# Side-chain substitutions in a nanobody against a YkgJ family protein

The target is a YkgJ family cysteine cluster protein from *Pyrococcus*: MERLLAKINLKTGELDVIDEDFRFKCIDNCGKCCIENDVPLRDEDIERIKELGYDEDYFVDFTKMVYRGSNFLGYTIKKRPFDDACVFLDPETKMCRIYENRPLACRIYPFKLVKHGDELEIYVRDVDCPGINHPEGVPV

The starting nanobody, numbered sequentially along its chain, is: QVQLQESGGGLVQPGGSLRLSCAASGSISSLNRMGWYRQPPGKQREWVATINRDGLLFYADSVKGRFAISRDNAKNTVYLQMNDLKPEDTAVYYCNAKKGNTSSWGQGTQVTVSS

All structures and binding outcomes here are predicted by computer rather than measured.

## 1. Positions 33, 58 and 100

Three nanobody residues change: Arg33 to Asn in CDR1, Phe58 to His in CDR2 and Gly100 to Tyr in CDR3. Their contacts are unknown because the starting design, the first baseline, cannot be docked reliably. Predicted affinity decreases. The variant's placement is also uncertain, so contacts offer no explanation.

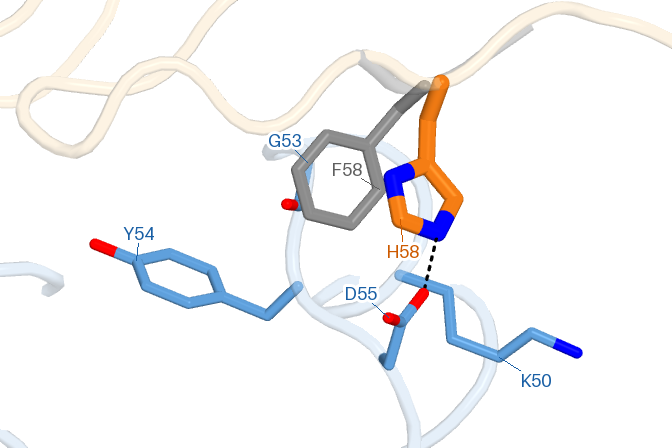
Phe58 to His near target Lys50, Gly53, Tyr54 and Asp55, with the old binder laid onto the new pose (old side chain gray, new orange, target residues blue). Here and below, any dashes link polar atoms that lie close in one sampled model; the text follows the consensus of the predictions, so the two can differ.

## 2. Positions 57 and 100

Leu57 to Phe in CDR2 accompanies Gly100 to Asn, again with no dependable contacts to start from. The variant is inferior by the score. Its binding mode remains unresolved, and the baseline stands.

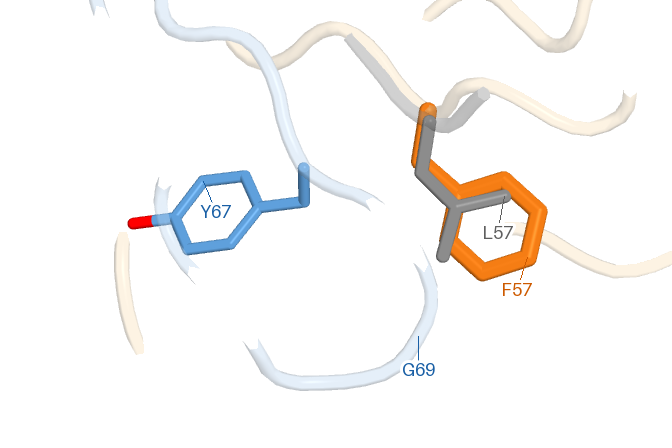
Leu57 to Phe, with target Tyr67 and Gly69.

## 3. Position 100

Gly100 to Asn is made alone in the starting design. Predicted affinity increases, and this variant becomes the baseline. The nanobody now docks credibly, with Asn100 grazing target Val127 and Asp128. Replacing flexible glycine may steady CDR3, and the comparison implicates Phe57 in the previous loss.

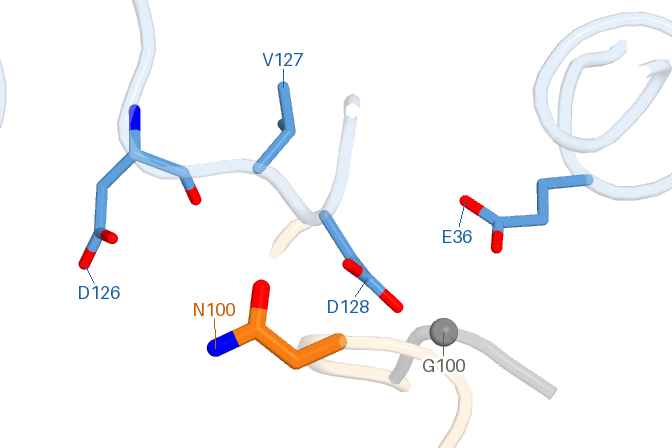
Gly100 to Asn, with target Glu36, Asp126, Val127 and Asp128.

## 4. Position 57

Leu57 to Tyr alters a residue that forms a main-chain hydrogen bond with target strand residue Tyr67 and rests against Tyr67 and Gly69. Predicted affinity decreases sharply. Reliable docking is lost, perhaps because an aromatic ring fits poorly beside the paired backbones.

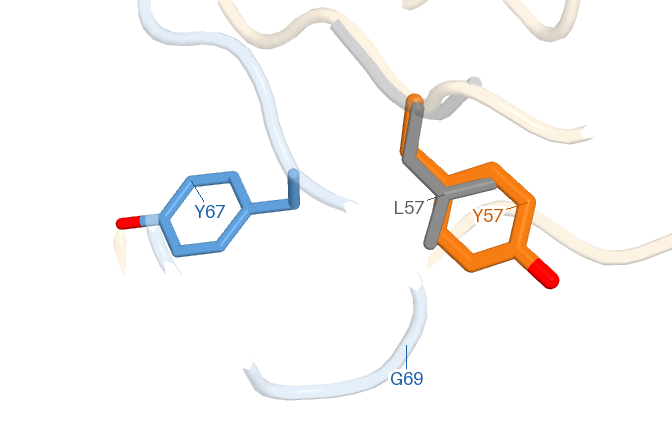
Leu57 to Tyr, with target Tyr67 and Gly69.

## 5. Position 54

In CDR2, Asp54 to Tyr replaces a residue that makes a salt bridge with target Arg125 and a backbone hydrogen bond to target Arg68. This variant is far inferior by the score. It has no trustworthy placement, plausibly because bulky, neutral tyrosine cannot balance the charge of Arg125.

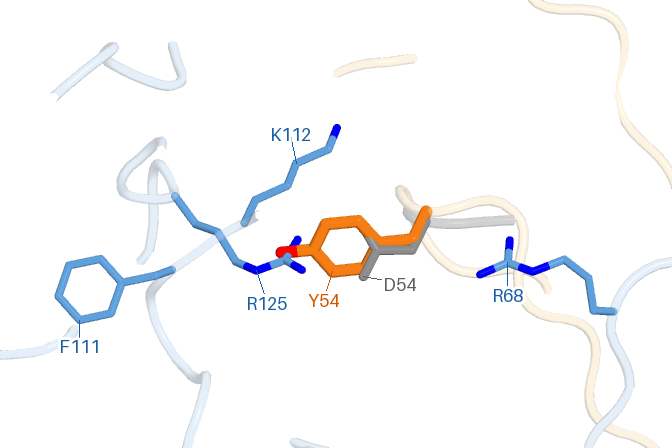
Asp54 to Tyr laid onto the earlier design's pose, with target Arg68, Phe111, Lys112 and Arg125.

## 6. Position 57

Leu57 to Lys puts a charge where leucine lies against target Tyr67 and Gly69. A large decrease in predicted affinity follows, and the docking becomes uncertain. Together with the phenylalanine and tyrosine results, this suggests that the site prefers a moderately sized aliphatic group.

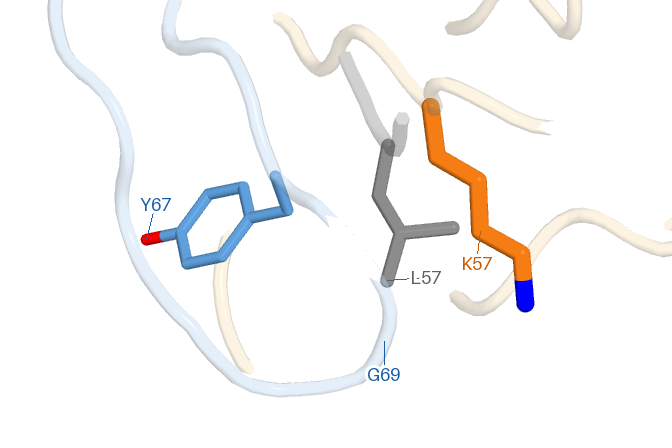
Leu57 to Lys, with target Tyr67 and Gly69.

## 7. Position 55

Gly55 to Glu adds a side chain where CDR2 only brushes target Tyr67 and Arg68. Predicted affinity is essentially unchanged, so the baseline keeps glycine. Glutamate makes the same faint contacts and apparently finds no charged partner.

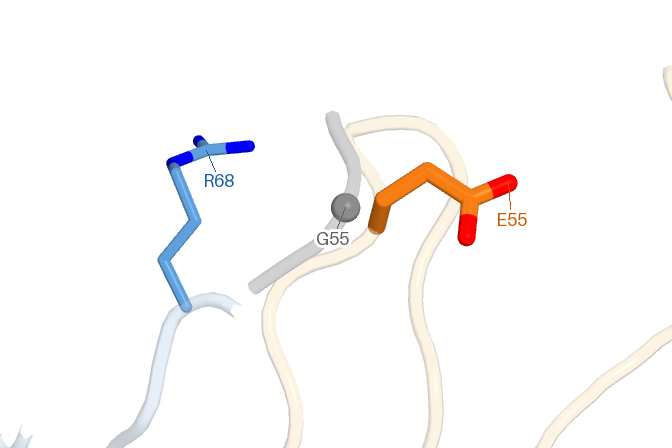
Gly55 to Glu, with target Arg68.

## 8. Positions 32 and 101

Asn32 to Asp in CDR1 is paired with Asn101 to Ser in CDR3. Asn32 skims target Val127, while Asn101 presses against target Glu36. Predicted affinity increases greatly, and both substitutions are carried forward.

Asp32 still skims Val127, Ser101 eases away from Glu36, and nanobody Lys99 gains a hydrogen bond to the backbone of target Asp126. A smaller residue may let CDR3 settle better, but neither substitution can be credited alone.

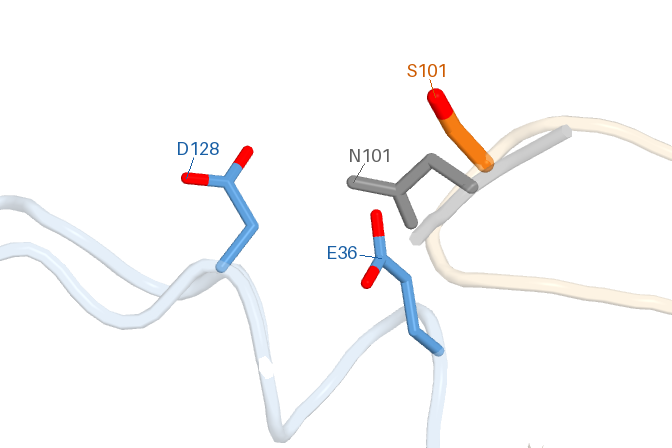
Asn101 to Ser, with target Glu36 and Asp128.

## 9. Position 56

Leu56 to Met changes a CDR2 side chain that nestles against target Val66 and Arg68. The result is inferior by the score. Methionine contacts target Pro40 instead, suggesting that its longer, flexible chain abandons a better fit along the strand.

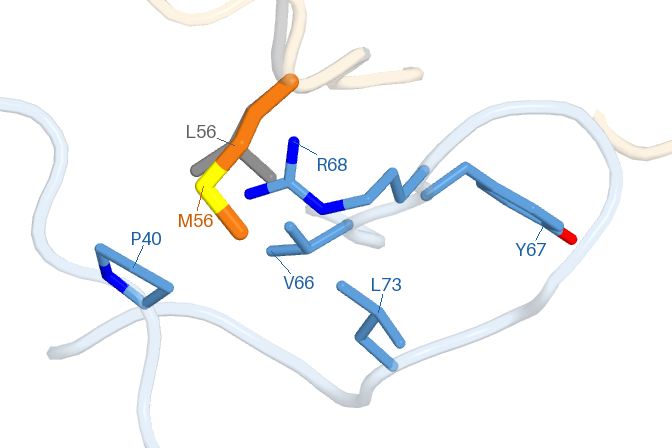
Leu56 to Met, with target Pro40, Val66, Tyr67, Arg68 and Leu73.

## 10. Positions 32 and 53

Asp32 to Lys is combined with Arg53 to Lys in CDR2. Asp32 lightly touches target Val127, while Arg53 forms a salt bridge with target Glu2 and hydrogen bonds to the target's Asp126 backbone. Predicted affinity decreases steeply. No dependable complex emerges, leaving the responsible substitution unidentified.

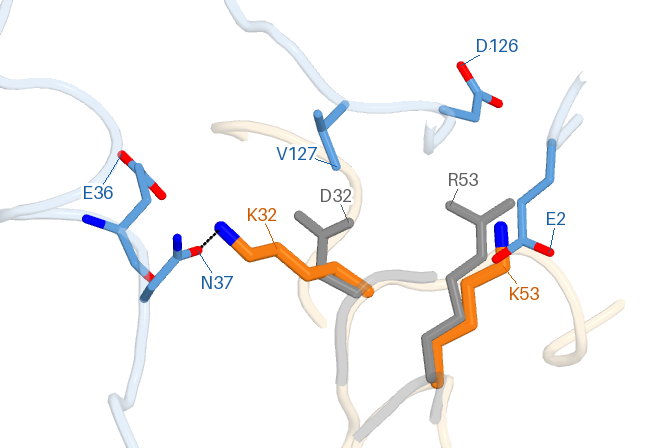
Asp32 to Lys and Arg53 to Lys, with target Glu2, Glu36, Asn37, Asp126 and Val127.

## 11. Positions 54, 55 and 100

This variant combines Asp54 to Glu, Gly55 to Ser and Asn100 to Arg. Asp54 binds target Arg68 and Arg125 but lies near the like charge of target Glu2, and Gly55 brushes the target strand. Asn100 rests on target Asp128 and hydrogen bonds to its backbone. Predicted affinity decreases.

Glu54 and Ser55 preserve the old contacts. Arg100 leans on Val127 and Asp128, trading the hydrogen bond for a salt bridge with target Asp126. Meanwhile, nanobody Lys99 loses its hydrogen bond to Asp126 and Phe58 leaves target Lys64, losses that may outweigh the new ion pair.

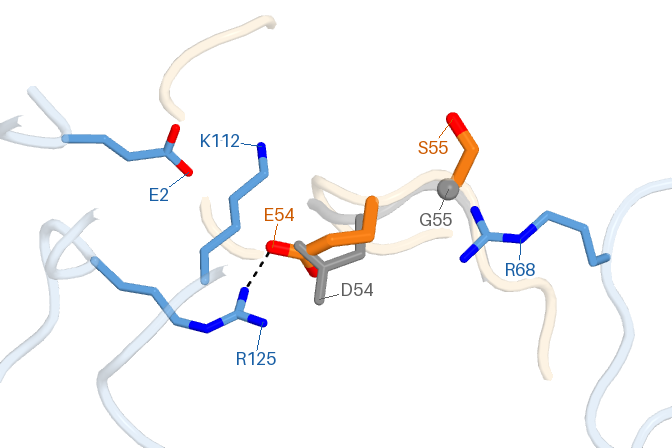
Asp54 to Glu and Gly55 to Ser, with target Glu2, Arg68, Lys112 and Arg125.

## 12. Position 53

Arg53 to Ser shortens the side chain that reaches target Glu2 and the backbone of target Asp126. The variant is superior by the score and becomes the baseline.

Ser53 gives up both interactions and only grazes target Lys112 and Arg125, but nanobody Asp54 no longer sits near Glu2. Relief of that repulsion, or removal of a positive charge beside those basic residues, may explain the gain.

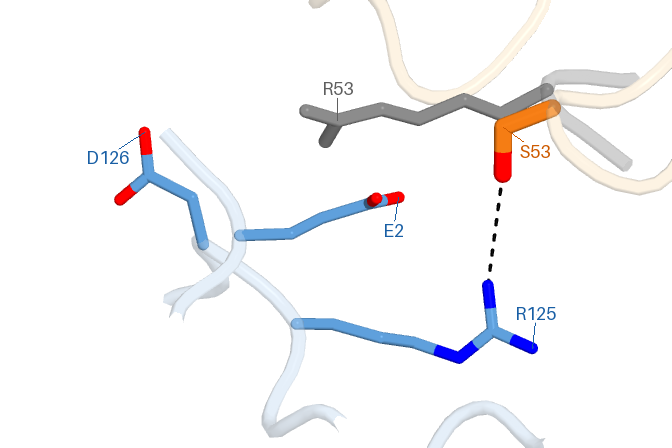
Arg53 to Ser, with target Glu2, Arg125 and Asp126.

## 13. Positions 58 and 59

Phe58 to His and Tyr59 to Trp change neighboring CDR2 aromatics. Phe58 lies against target Asp38, Lys64, Val66 and Thr76, while Tyr59 pairs backbones with target Met65 and leans on Tyr67. Predicted affinity decreases markedly, and the complex can no longer be modelled with confidence. Either polar histidine or bulky tryptophan could disturb the fit.

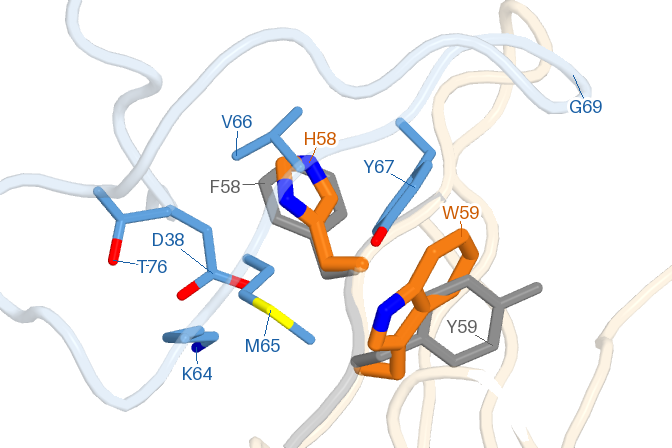
Phe58 to His and Tyr59 to Trp laid onto the earlier design's pose, with target Asp38, Lys64, Met65, Val66, Tyr67, Gly69 and Thr76.

## 14. Position 102

Thr102 to Asp changes a CDR3 residue with no persistent partner on the target. Predicted affinity holds about level, and the baseline stays. Aspartate also finds no partner, consistent with a position outside the interface.

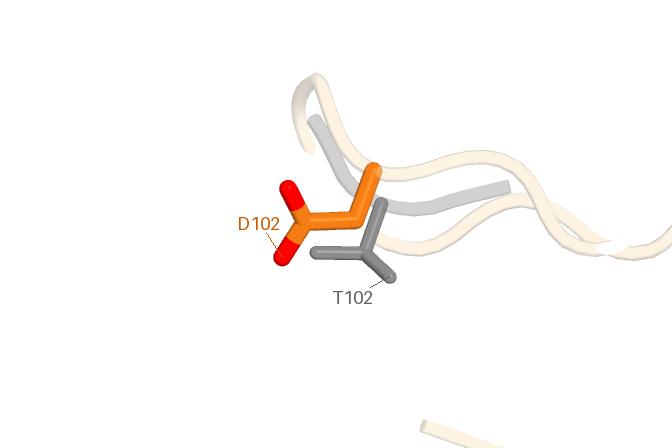
Thr102 to Asp, with no target residue close enough to draw.

## 15. Positions 32, 56 and 58

The substitutions are Asp32 to Arg, Leu56 to Ile and Phe58 to Asn. On the target, Asp32 skims Val127, Leu56 meets Val66 and Arg68, and Phe58 covers the patch around Lys64 and Val66. The score marks this variant as far inferior. Its docking is unreliable, possibly through lost hydrophobic packing, although the charge reversal could also contribute.

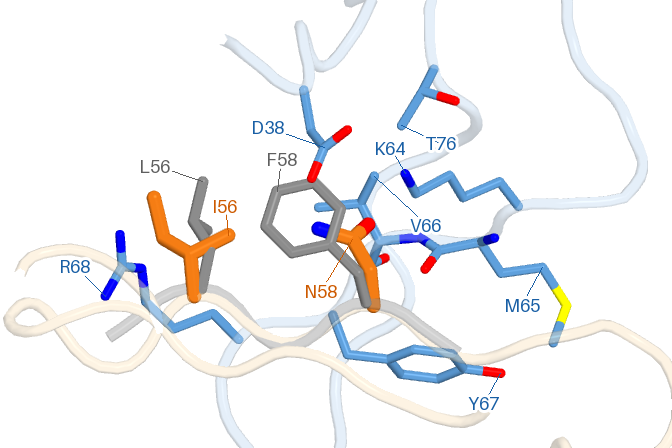
Phe58 to Asn and Leu56 to Ile laid onto the earlier design's pose, with target Asp38, Lys64, Met65, Val66, Tyr67, Arg68 and Thr76.

## 16. Positions 33, 52 and 102

Arg33 to Lys is joined by Asn52 to Asp in CDR2 and Thr102 to Asp. Arg33 hydrogen bonds to the backbone of target Glu36, while the others make no lasting contact. Predicted affinity increases, and all three enter the baseline.

Lys33 keeps the hydrogen bond and adds a salt bridge with target Asp38, while neither aspartate engages the target. The bridge is a plausible cause, though no variant isolates it.

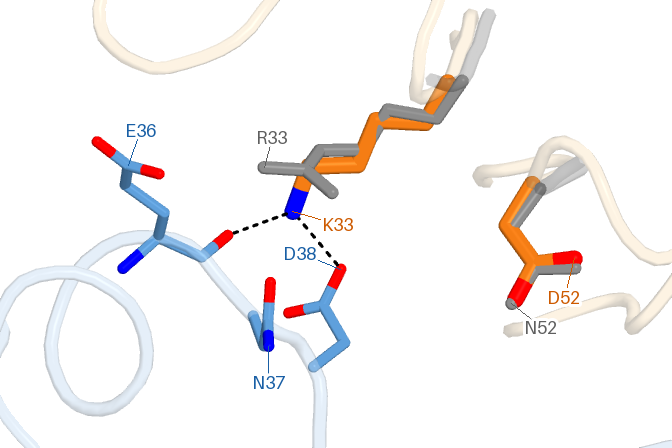
Arg33 to Lys and Asn52 to Asp, with target Glu36, Asn37 and Asp38.

## 17. Positions 50, 58 and 59

Thr50 to Ser, Phe58 to Gly and Tyr59 to Gly all trim CDR2. Thr50 grazes target Asp38, and the two rings cover the target surface around Lys64, Val66 and Tyr67. There is a large decrease in predicted affinity.

Ser50 loses its contact, Gly58 merely brushes target Met65, and Gly59 retains only the main-chain hydrogen bond to Met65. Nanobody Lys33 also releases target Glu36, and Leu57 leaves target Gly69. Backbone pairing appears insufficient without the surrounding side-chain packing.

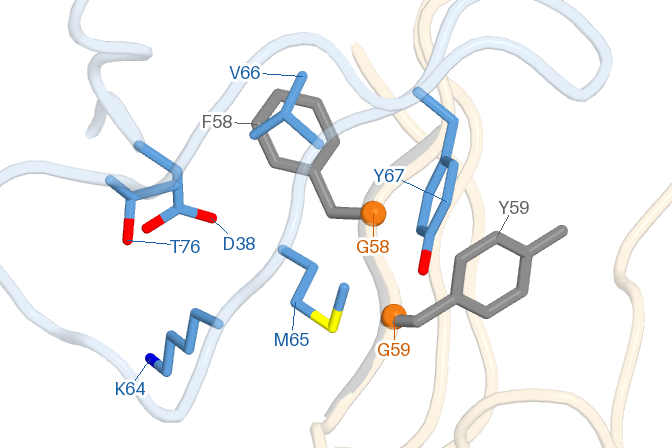
Phe58 to Gly and Tyr59 to Gly, with target Asp38, Lys64, Met65, Val66, Tyr67 and Thr76.

## What the predictions favor

Variant 16 is the best design, with a confidently modelled interface and far higher predicted affinity than the start. It carries Asn32 to Asp, Arg33 to Lys, Asn52 to Asp, Arg53 to Ser, Gly100 to Asn, Asn101 to Ser and Thr102 to Asp.

Its sequence is: QVQLQESGGGLVQPGGSLRLSCAASGSISSLDKMGWYRQPPGKQREWVATIDSDGLLFYADSVKGRFAISRDNAKNTVYLQMNDLKPEDTAVYYCNAKKNSDSSWGQGTQVTVSS

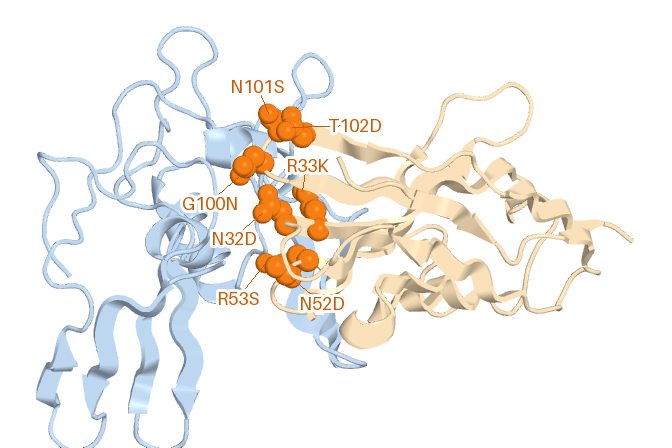
The final complex, with the target pale blue, the binder pale orange and side chains that differ from the start as orange spheres.

The predictions favor a binder that pairs its backbone with target residues Thr63, Met65 and Tyr67, here through Asp61, Tyr59 and Leu57. Leucines at 56 and 57 and aromatic rings at 58 and 59 supply the packing. Framework Trp47 and Lys64 add contacts with target Lys64 and Met65, respectively.

Around this core, the favored design places an acid at 54 opposite target Arg125 and lysines at 33 and 99 opposite target Asp38 and Asp126. It has asparagine at 100 against the target's Asp128 backbone and small serines at 53 and 101.

The predictions argue against aromatic residues or lysine at 57, methionine at 56 and tyrosine at 54. They also disfavor replacing Phe58 and Tyr59 or putting a positive charge at 32, although those changes appear only in combinations.